# Designing an antibody Fv against a TH1 domain-containing protein

The target is a TH1 domain-containing protein from the *Closterium peracerosum-strigosum-littorale* complex.

Target sequence: MDLGSSALSNGAGGPDTSLRTTSSSGSAGFVRVRRRAATHKVFQGDYLQLADENHAILKMLRKQGDQSVIFADTVAKVNRHNKIVPRLLVVTEKAVYVIERDTFRLKRRIPLDIIESLYLSELADNFLALMVPKEFDCLLVSTRKTEIVTVLVDATKTTGRELKVCFSNKFEYTIDPDTTRQVEFSQVPGGVSTRITNAI

Starting Fv, numbered sequentially along each chain: VH: QVQLVQSGAEVRKPGASVKVSCKASGDDYTNTAISWVRQAPGQGLEWMGSIELFIGQTAYAQKFQGRVTITADESTSTAYMELSSLRSEDTAIYYCARSYFLEPKLHSWGKGTLVTVSS VL: DIQMTQSPSTLSASIGDRVTITCRASEGISNELAWYQQKPGKAPKLLIYKASSLESGAPSRFSGSGSGTDFTLTISSLQPDDFATYYCQQHYKHPITFGGGTKLEIK

In silico complex, binder last:
């Protein structure tokens, strides 16, 4: 909805990586929840409470050498069969993790430095695409897409790189080297109409 | 096979509100959308709006914008339709119907809930 | 909004007849059209989707055709169980819209 101006975040200094998770139970962990007040909103960061609730995911992050959780939440992903599947999305100082919700199996780790751009519509839908030309793209749905965009832009900026945020009501995304899809968003009475078709 | 169980008949006076429920049995909640379609006596089918159950995204027909609210409760696998500022012409059977993400054909329907608005 | 125009509004036919019902969209909807059957006092039942795909459990005497703006539902040999009201519906984009219905009556 209002992501255009918020996503580009005014005064995007370095992210604060030392936020606490909710429980304060004293769980041993380096996991920190980043909260940021952008445009007068307060972002919680870790909606999964990883320090207290998910030791398996923390262990996975440690094995990769990642040290800070900037964002963690349940999101929807549009899979290769055009179905909505639940996923855990975890953003660290180094990468985006897409994790199977029920088994905690890692489905994908996307280093921040290979995410070329983010695509959103100009409308009030909840879709967000991560464009990863060196691999393949990822189409997500989240009511917290503004926070996700902000976190990714800020984390990428600390490496001296500016993550491109694009707004378009029609764009293509790849699901593998041989398959490209087109997504189109249309303003209609009462909402946003979404269509996903094969590109050709 | 797929079951949509709707709440029972309602009688209301003009100006009131009504809330109809639709419980979506089955294991594909995350991929399910629920549409609300009404049918006045002797009339055709009229789509009111829909909700994608897992992602919470809604769409409404313009005629009902501002009067209808469609919600869902994941813990009970139930969608709700609330229609406010009722008038006598809102007397109708209100159906819920199921579709999948990006496949808005309505492959399964509830039995309908009669809402009668009378002074 | 995409307007769906059905014709005829009422159709009288005899058992065994070949029956054709038409549906026209006000703009192109590709093949994103469904047909529903509704009997008095019952919820609608999906018969056809994607213009020509027969829903599981629907009788094979029902078929659909068309693309773009012009669509037809055909019943090859009318049976007693087929006397009902039929609705088309575009599933191309929101808002979802239905045709006005065709009431199929016994002659």
């Amino acid at each position: 909805m209002d992501l255009g101006s918020s996503a580009l975040s005014n005064g995007a200094g370095g992210p604060d990586t030392s936020l606490r998770t909710t429980s304060s139970s004293g769980s041993a962990g380096f996991v920190r929840v980043r909260r940021r007040a952008a445009t007068h909103k307060v972002f919680q960061g870790d909606y999964l409470q990883l320090a207290d609730e998910n030791h398996a995911i923390l262990k996975m992050l440690r094995k990769q050498g990642d040290q800070s959780v900037i964002f963690a939440d349940t999101v929807a992903k549009v899979n290769r069969h055009n179905k909505i599947v639940p996923r855990l999305l975890v953003v660290t100082e180094k990468a985006v993790y897409v994790i199977e919700r029920d088994t905690f199996r890692l489905k994908r780790r996307i280093p921040l430095d290979i995410i070329e751009s983010l695509y959103l519509s100009e409308l009030a839908d909840n879709f967000l695409a991560l464009m990863v030309p060196k691999e393949f793209d990822c189409l997500l749905v989240s009511t917290r897409k503004t926070e996700i965009v902000t976190v990714l832009v800020d984390a990428t900026k600390t490496t001296g790189r500016e993550l491109k945020v694009c707004f378009s009501n029609k764009f293509e995304y790849t699901i593998d080297p041989d398959t490209t899809r087109q997504v189109e968003f249309s303003q209609v009475p009462g909402g946003v109409s979404t269509r996903i078709t094969n590109a050709i | 096979q797929v079951q949509l169980v709707q709440s029972g008949a309602e009688v209301r006076k003009p100006g009131a509100s009504v809330k109809v429920s639709c419980k979506a049995s089955g294991d594909d909640y995350t991929n399910t959308a629920i549409s609300w379609v009404r049918q006045a006596p002797g009339q055709g089918l009229e789509w009111m709006g829909s909700i994608e159950l897992f992602i919470g995204q809604t769409a409404y027909a313009q005629k009902f914008q501002g009067r209808v609210t469609i919600t869902a409760d994941e813990s009970t696998s139930t969608a709700y339709m609330e229609l406010s500022s009722l008038r006598s012409e809102d007397t109708a059977i209100y159906y819920c119907a199921r579709s999948y993400f990006l496949e808005p054909k309505l492959h399964s329907w509830g039995k309908g809930t009669l809402v009668t608005v009378s002074s | 909004d995409i307007q769906m125009t059905q014709s005829p509004s009422t159709l009288s036919a005899s058992i065994g007849d070949r029956v054709t019902i038409t549906c026209r969209a006000s703009e192109g909807i590709s093949n994103e059209l469904a047909w529903y059957q509704q009997k008095p006092g019952k919820a609608p039942k999906l018969l056809i989707y994607k213009a020509s795909s027969l829903e599981s459990g629907a009788p094979s005497r029902f078929s659909g055709s068309g693309s773009g703006t012009d669509f037809t539902l055909t019943i090859s040999s009318l049976q007693p169980d087929d006397f009902a009201t039929y609705y088309c519906q575009q599933h191309y984009k929101h808002p979802i819209t239905f045709g006005g219905g065709t009431k199929l009556e016994i002659k």

All structures and effects on binding described here come from computer prediction, not from experiment.

## VH Asn31Asp and VH Thr58Lys

With these mutations, predicted binding is much stronger. In CDR-H1, Asp31 keeps the contacts of Asn31, lying against target Lys83 and Ile84 and hydrogen-bonding to the Ile84 backbone. Its negative charge may suit the nearby lysine. In CDR-H2, Thr58 only grazes target Gly190 and Gly191, whereas Lys58 forms a backbone-to-backbone hydrogen bond with Gly191.

The Fv also shifts: VH Glu103 gains a salt bridge to target Lys83, while VH Phe54 and Phe101 give up some packing. Neither mutation can be credited alone, and both are carried forward.

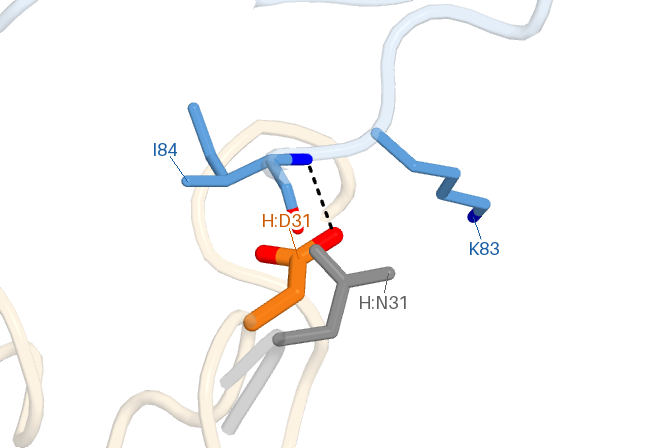
VH Asn31Asp beside target Lys83 and Ile84, with the old side chain gray, the new one orange and the target blue. Throughout, dashed lines are the polar contacts of just the one model drawn; some don't hold up in repeat predictions, and the text doesn't count them.

## VH Lys58Pro and VL Tyr92Glu

This mutant is predicted to bind far more weakly than the best design so far, and cannot be placed reliably on the target. Both original residues make backbone hydrogen bonds, VH Lys58 to target Gly191 and VL Tyr92, in CDR-L3, to target Arg195. Proline restricts the backbone and lacks an amide hydrogen, so it may disrupt the first.

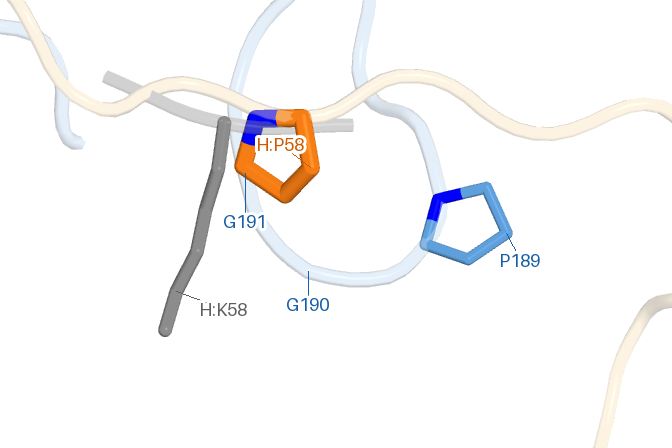
VH Lys58Pro near target Pro189, Gly190 and Gly191.

## VH Phe54Lys and VL Tyr92Pro

The pair is computed to be highly unfavorable, and no dependable pose emerges. VH Phe54, in CDR-H2, rests on target Ala76, a nonpolar contact that probably suits a charged lysine poorly. Proline at VL 92 could also distort the backbone that bonds to target Arg195.

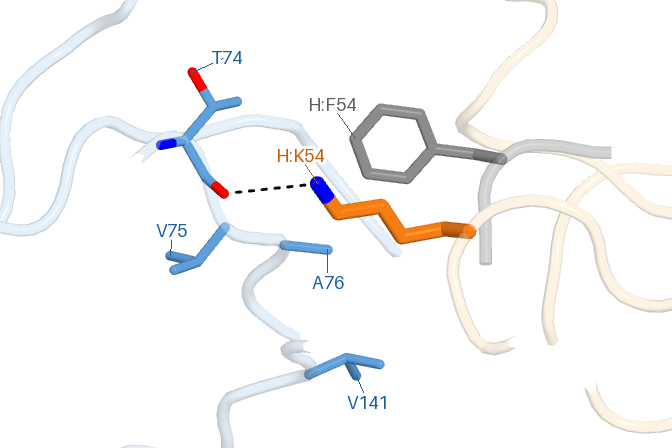
VH Phe54Lys near target Thr74, Val75, Ala76 and Val141.

## VH Phe54Asn and VL Tyr92Gln

Predicted binding is again much weaker, with the pose uncertain. Polar amides replace the aromatic rings beside target Ala76 and Arg195. Since neither brings a charge or a proline, losing a ring may itself be costly, though which one matters is unresolved.

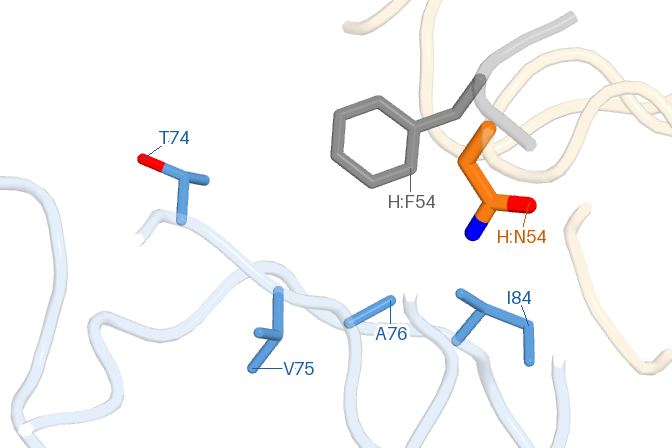
VH Phe54Asn, overlaid on the earlier pose, near target Thr74, Val75, Ala76 and Ile84.

## VH Asp31Arg and VL His94Tyr

These mutations are predicted to be strongly deleterious, leaving no trustworthy model of the complex. Arginine at VH 31 would put a positive charge beside target Lys83. VL His94 touches and hydrogen-bonds to target Ser193, and the longer tyrosine may be unable to reproduce that geometry.

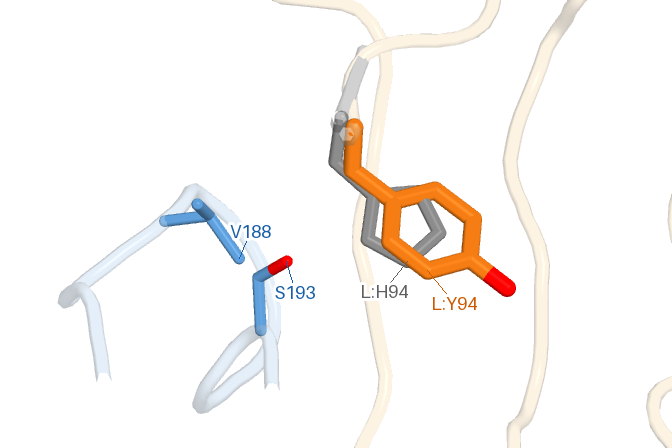
VL His94Tyr, overlaid on the earlier pose, near target Val188 and Ser193.

## VH Phe54Leu and VH Leu102Tyr

The mutant is predicted to bind far more weakly, and its placement is unreliable. Leu102, in CDR-H3, sits among target Val78, Asn82, Ile84 and Ile196, where tyrosine may be too bulky. Leucine at VH 54 stays hydrophobic but lacks the flat ring that meets target Ala76.

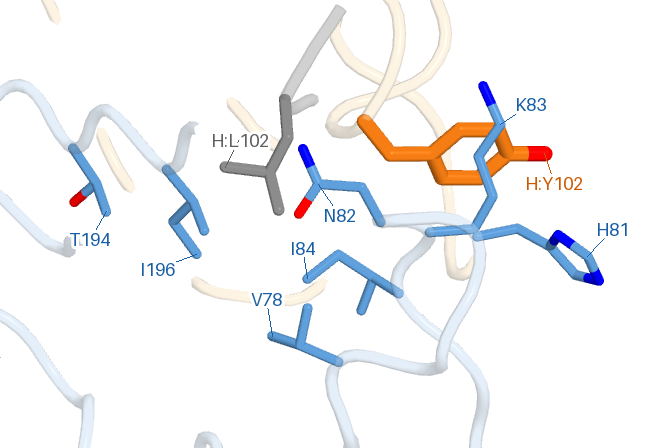
VH Leu102Tyr, overlaid on the earlier pose, among target Val78, Asn82, Ile84 and Ile196.

## VH Asp31Asn and VH Phe101Met

Predicted binding is weaker. Restoring Asn31 preserves the hydrogen bond to the target Ile84 backbone but loses the contact with Lys83. In CDR-H3, Phe101 touches target Ile84 and Phe127, while Met101 reaches only Ile84. The pose shifts, and VH Thr30 leaves Ile84. Both the charge at VH 31 and the ring at VH 101 may be useful.

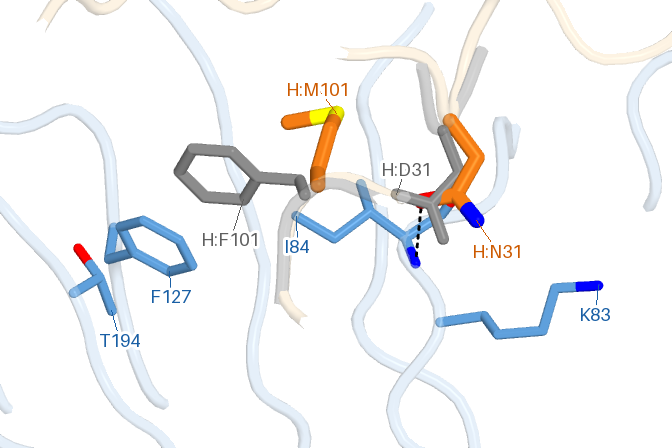
VH Phe101Met and VH Asp31Asn near target Lys83, Ile84 and Phe127.

## VH Asp31Gly and VH Phe101Asp

This combination is computed to be unfavorable. Gly31 loses the hydrogen bond and only brushes target Ile84. Asp101 contacts target Lys83 instead of Ile84 and Phe127, as might be expected of a charge placed on a hydrophobic patch. The Fv moves, and the salt bridge from VH Glu103 to Lys83 breaks.

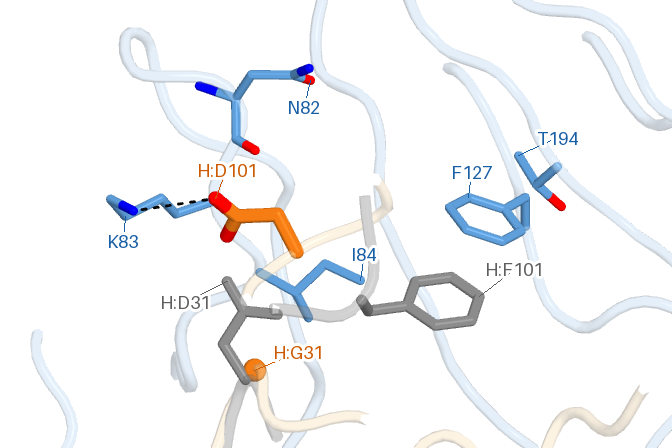
VH Phe101Asp and VH Asp31Gly near target Lys83, Ile84 and Phe127.

## VH Tyr100Ser and VH Leu102Ala

The mutant is predicted to bind much more tightly, and both mutations are carried forward. The mutated positions themselves lose contacts: Tyr100 lies against target Lys83, but Ser100 makes no lasting contact, and Ala102 keeps only target Asn82 of the leucine's partners.

The gains appear elsewhere as the Fv resettles. VH Asp28 replaces VH Glu103 as the salt-bridge partner of target Lys83, VH Thr30 hydrogen-bonds to the target Ile84 backbone, and VH Phe54 reaches target Pro86. A slimmer CDR-H3 plausibly lets the other loops seat better, which also fits the earlier result with Tyr102.

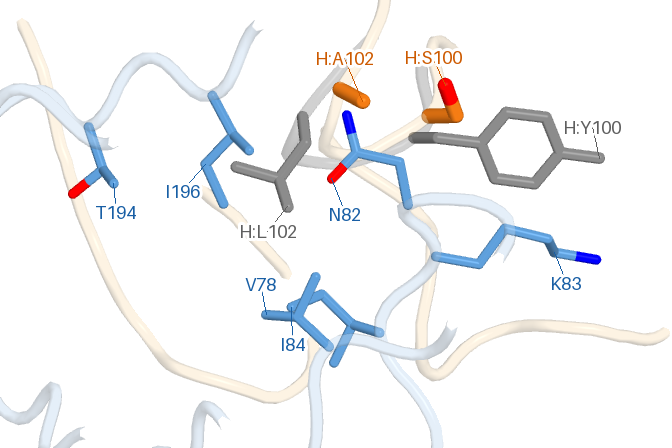
VH Leu102Ala and VH Tyr100Ser near target Val78, Asn82, Lys83, Ile84 and Ile196.

## VH Phe54Asn and VH Ala59Asn

Against the new best design so far, this pair is predicted to be severely deleterious, and the pose becomes uncertain. Phe54 now spans target Ala76 and Pro86, a nonpolar surface that asparagine probably covers poorly. Ala59 only skims target Val188 and Pro189, so its contacts say little about its share of the loss.

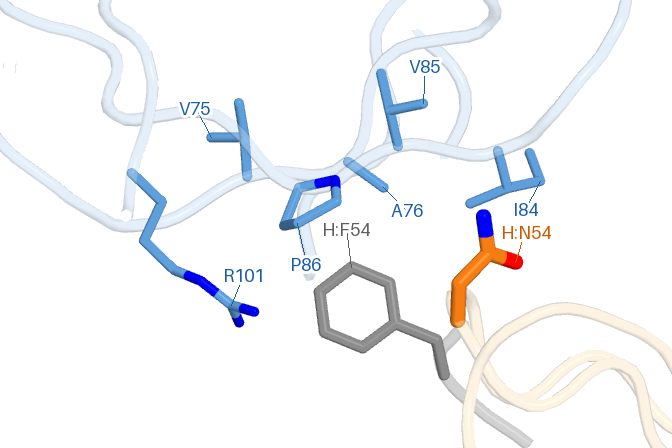
VH Phe54Asn, overlaid on the earlier pose, near target Ala76, Ile84 and Pro86.

## VH Thr30Ile and VH Gln57Val

Predicted binding is far weaker, with no reliable pose. Thr30 hydrogen-bonds to the target Ile84 backbone. Gln57, in CDR-H2, lies against target Val192 and hydrogen-bonds to its backbone and to Thr194. Neither new side chain can form hydrogen bonds, a likely reason for the loss.

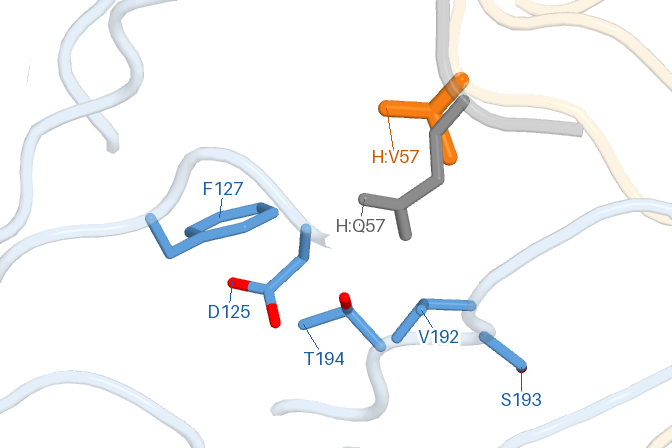
VH Gln57Val, overlaid on the earlier pose, near target Val192, Ser193 and Thr194.

## VH Thr30Ile and VH Phe54His

These mutations are computed to be unfavorable. Ile30 lies along target Ile84, Val85 and Pro86 but lacks the threonine's hydrogen bond. The smaller, more polar His54 loses target Pro86 and scarcely meets Ala76. The VH Asp28 salt bridge disappears, as does the packing of VH Ile55 on target Ile84 and VH Gln62 on target Pro189. The added hydrophobic contact apparently cannot compensate.

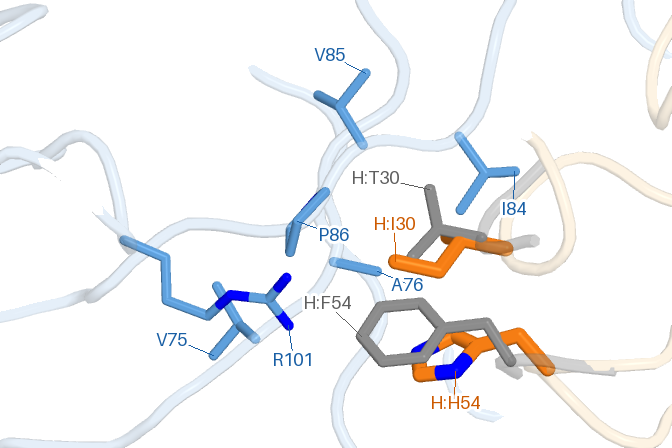
VH Thr30Ile and VH Phe54His near target Ala76, Ile84, Val85 and Pro86.

## VH Phe101Arg and VL Tyr92Arg

This mutant is predicted to bind more weakly. In the best design so far, VH Phe101 contacts target Ile84, Phe127, Thr194 and Ile196. Arg101 keeps Ile84 and hydrogen-bonds to the Thr194 backbone, but abandons Phe127 and Ile196. VL Arg92 retains the backbone bond and packing with target Arg195, yet brings a like charge close, which probably repels. The VH Asp28 salt bridge is also lost.

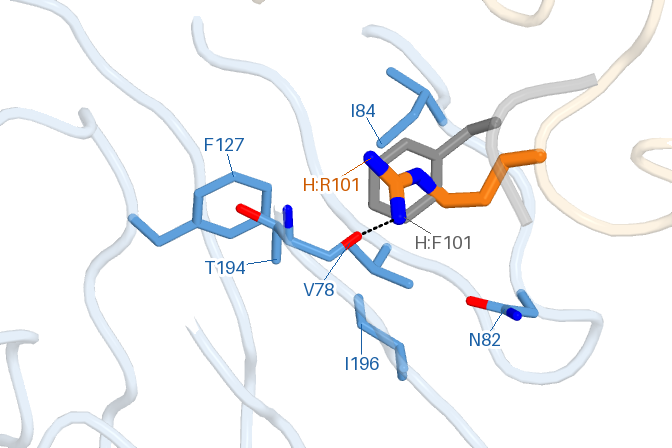
VH Phe101Arg near target Ile84, Phe127, Thr194 and Ile196.

## VH Asp28Ser and VH Phe101Arg

The pair is predicted to be deleterious. Ser28 gives up the salt bridge to target Lys83 and makes no stable contact. Arg101 this time hydrogen-bonds to target Asn82, but again keeps only Ile84 of the ring's partners. Although VH Phe54 gains contact with target Ile84, the new interactions seem not to repay the lost charge pair and aromatic packing.

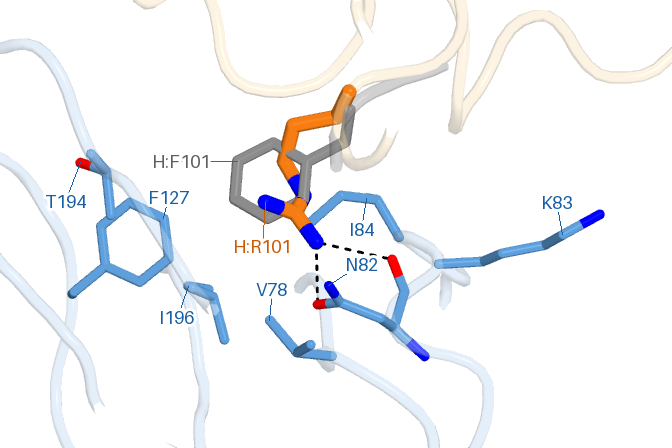
VH Phe101Arg near target Asn82, Ile84, Phe127 and Ile196.

## The final design and what the target favors

The best design overall carries VH Asn31Asp, Thr58Lys, Tyr100Ser and Leu102Ala. It is predicted to bind much more tightly than the starting Fv, with a confidently modelled interface.

Final sequence: VH: QVQLVQSGAEVRKPGASVKVSCKASGDDYTDTAISWVRQAPGQGLEWMGSIELFIGQKAYAQKFQGRVTITADESTSTAYMELSSLRSEDTAIYYCARSSFAEPKLHSWGKGTLVTVSS VL: DIQMTQSPSTLSASIGDRVTITCRASEGISNELAWYQQKPGKAPKLLIYKASSLESGAPSRFSGSGSGTDFTLTISSLQPDDFATYYCQQHYKHPITFGGGTKLEIK

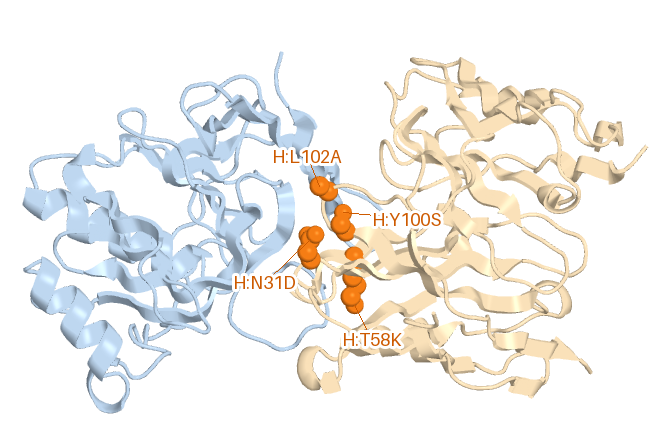
The whole final complex, with the target pale blue, the binder pale orange and side chains that differ from the start as orange spheres.

Because the mutations come in pairs, preferences at single positions are inferences. Around target Lys83 and Ile84, the predictions favor acidic residues at VH 28 and 31, with VH Thr30 and Asp31 hydrogen-bonding to the target backbone. On the nonpolar surface, they favor phenylalanine at VH 54 over target Ala76 and Pro86, and at VH 101 against target Ile84, Phe127 and Ile196, with VH Ile55 alongside. Small side chains at VH 100 and 102 appear to help the Fv settle.

Along target Pro189 to Arg195, the modelled interface relies on hydrogen bonds from VH Gln57, VL His94 and the backbone of VL Tyr92, supported by the VH framework residues Tyr60, Gln62 and Gln65.

The predictions disfavor replacing either phenylalanine, adding bulk at VH 102, and trading the hydrogen-bonding side chains at VH 30 and 57 for hydrophobic ones. They also argue against proline at VH 58 or VL 92, and against arginine facing target Lys83 or Arg195.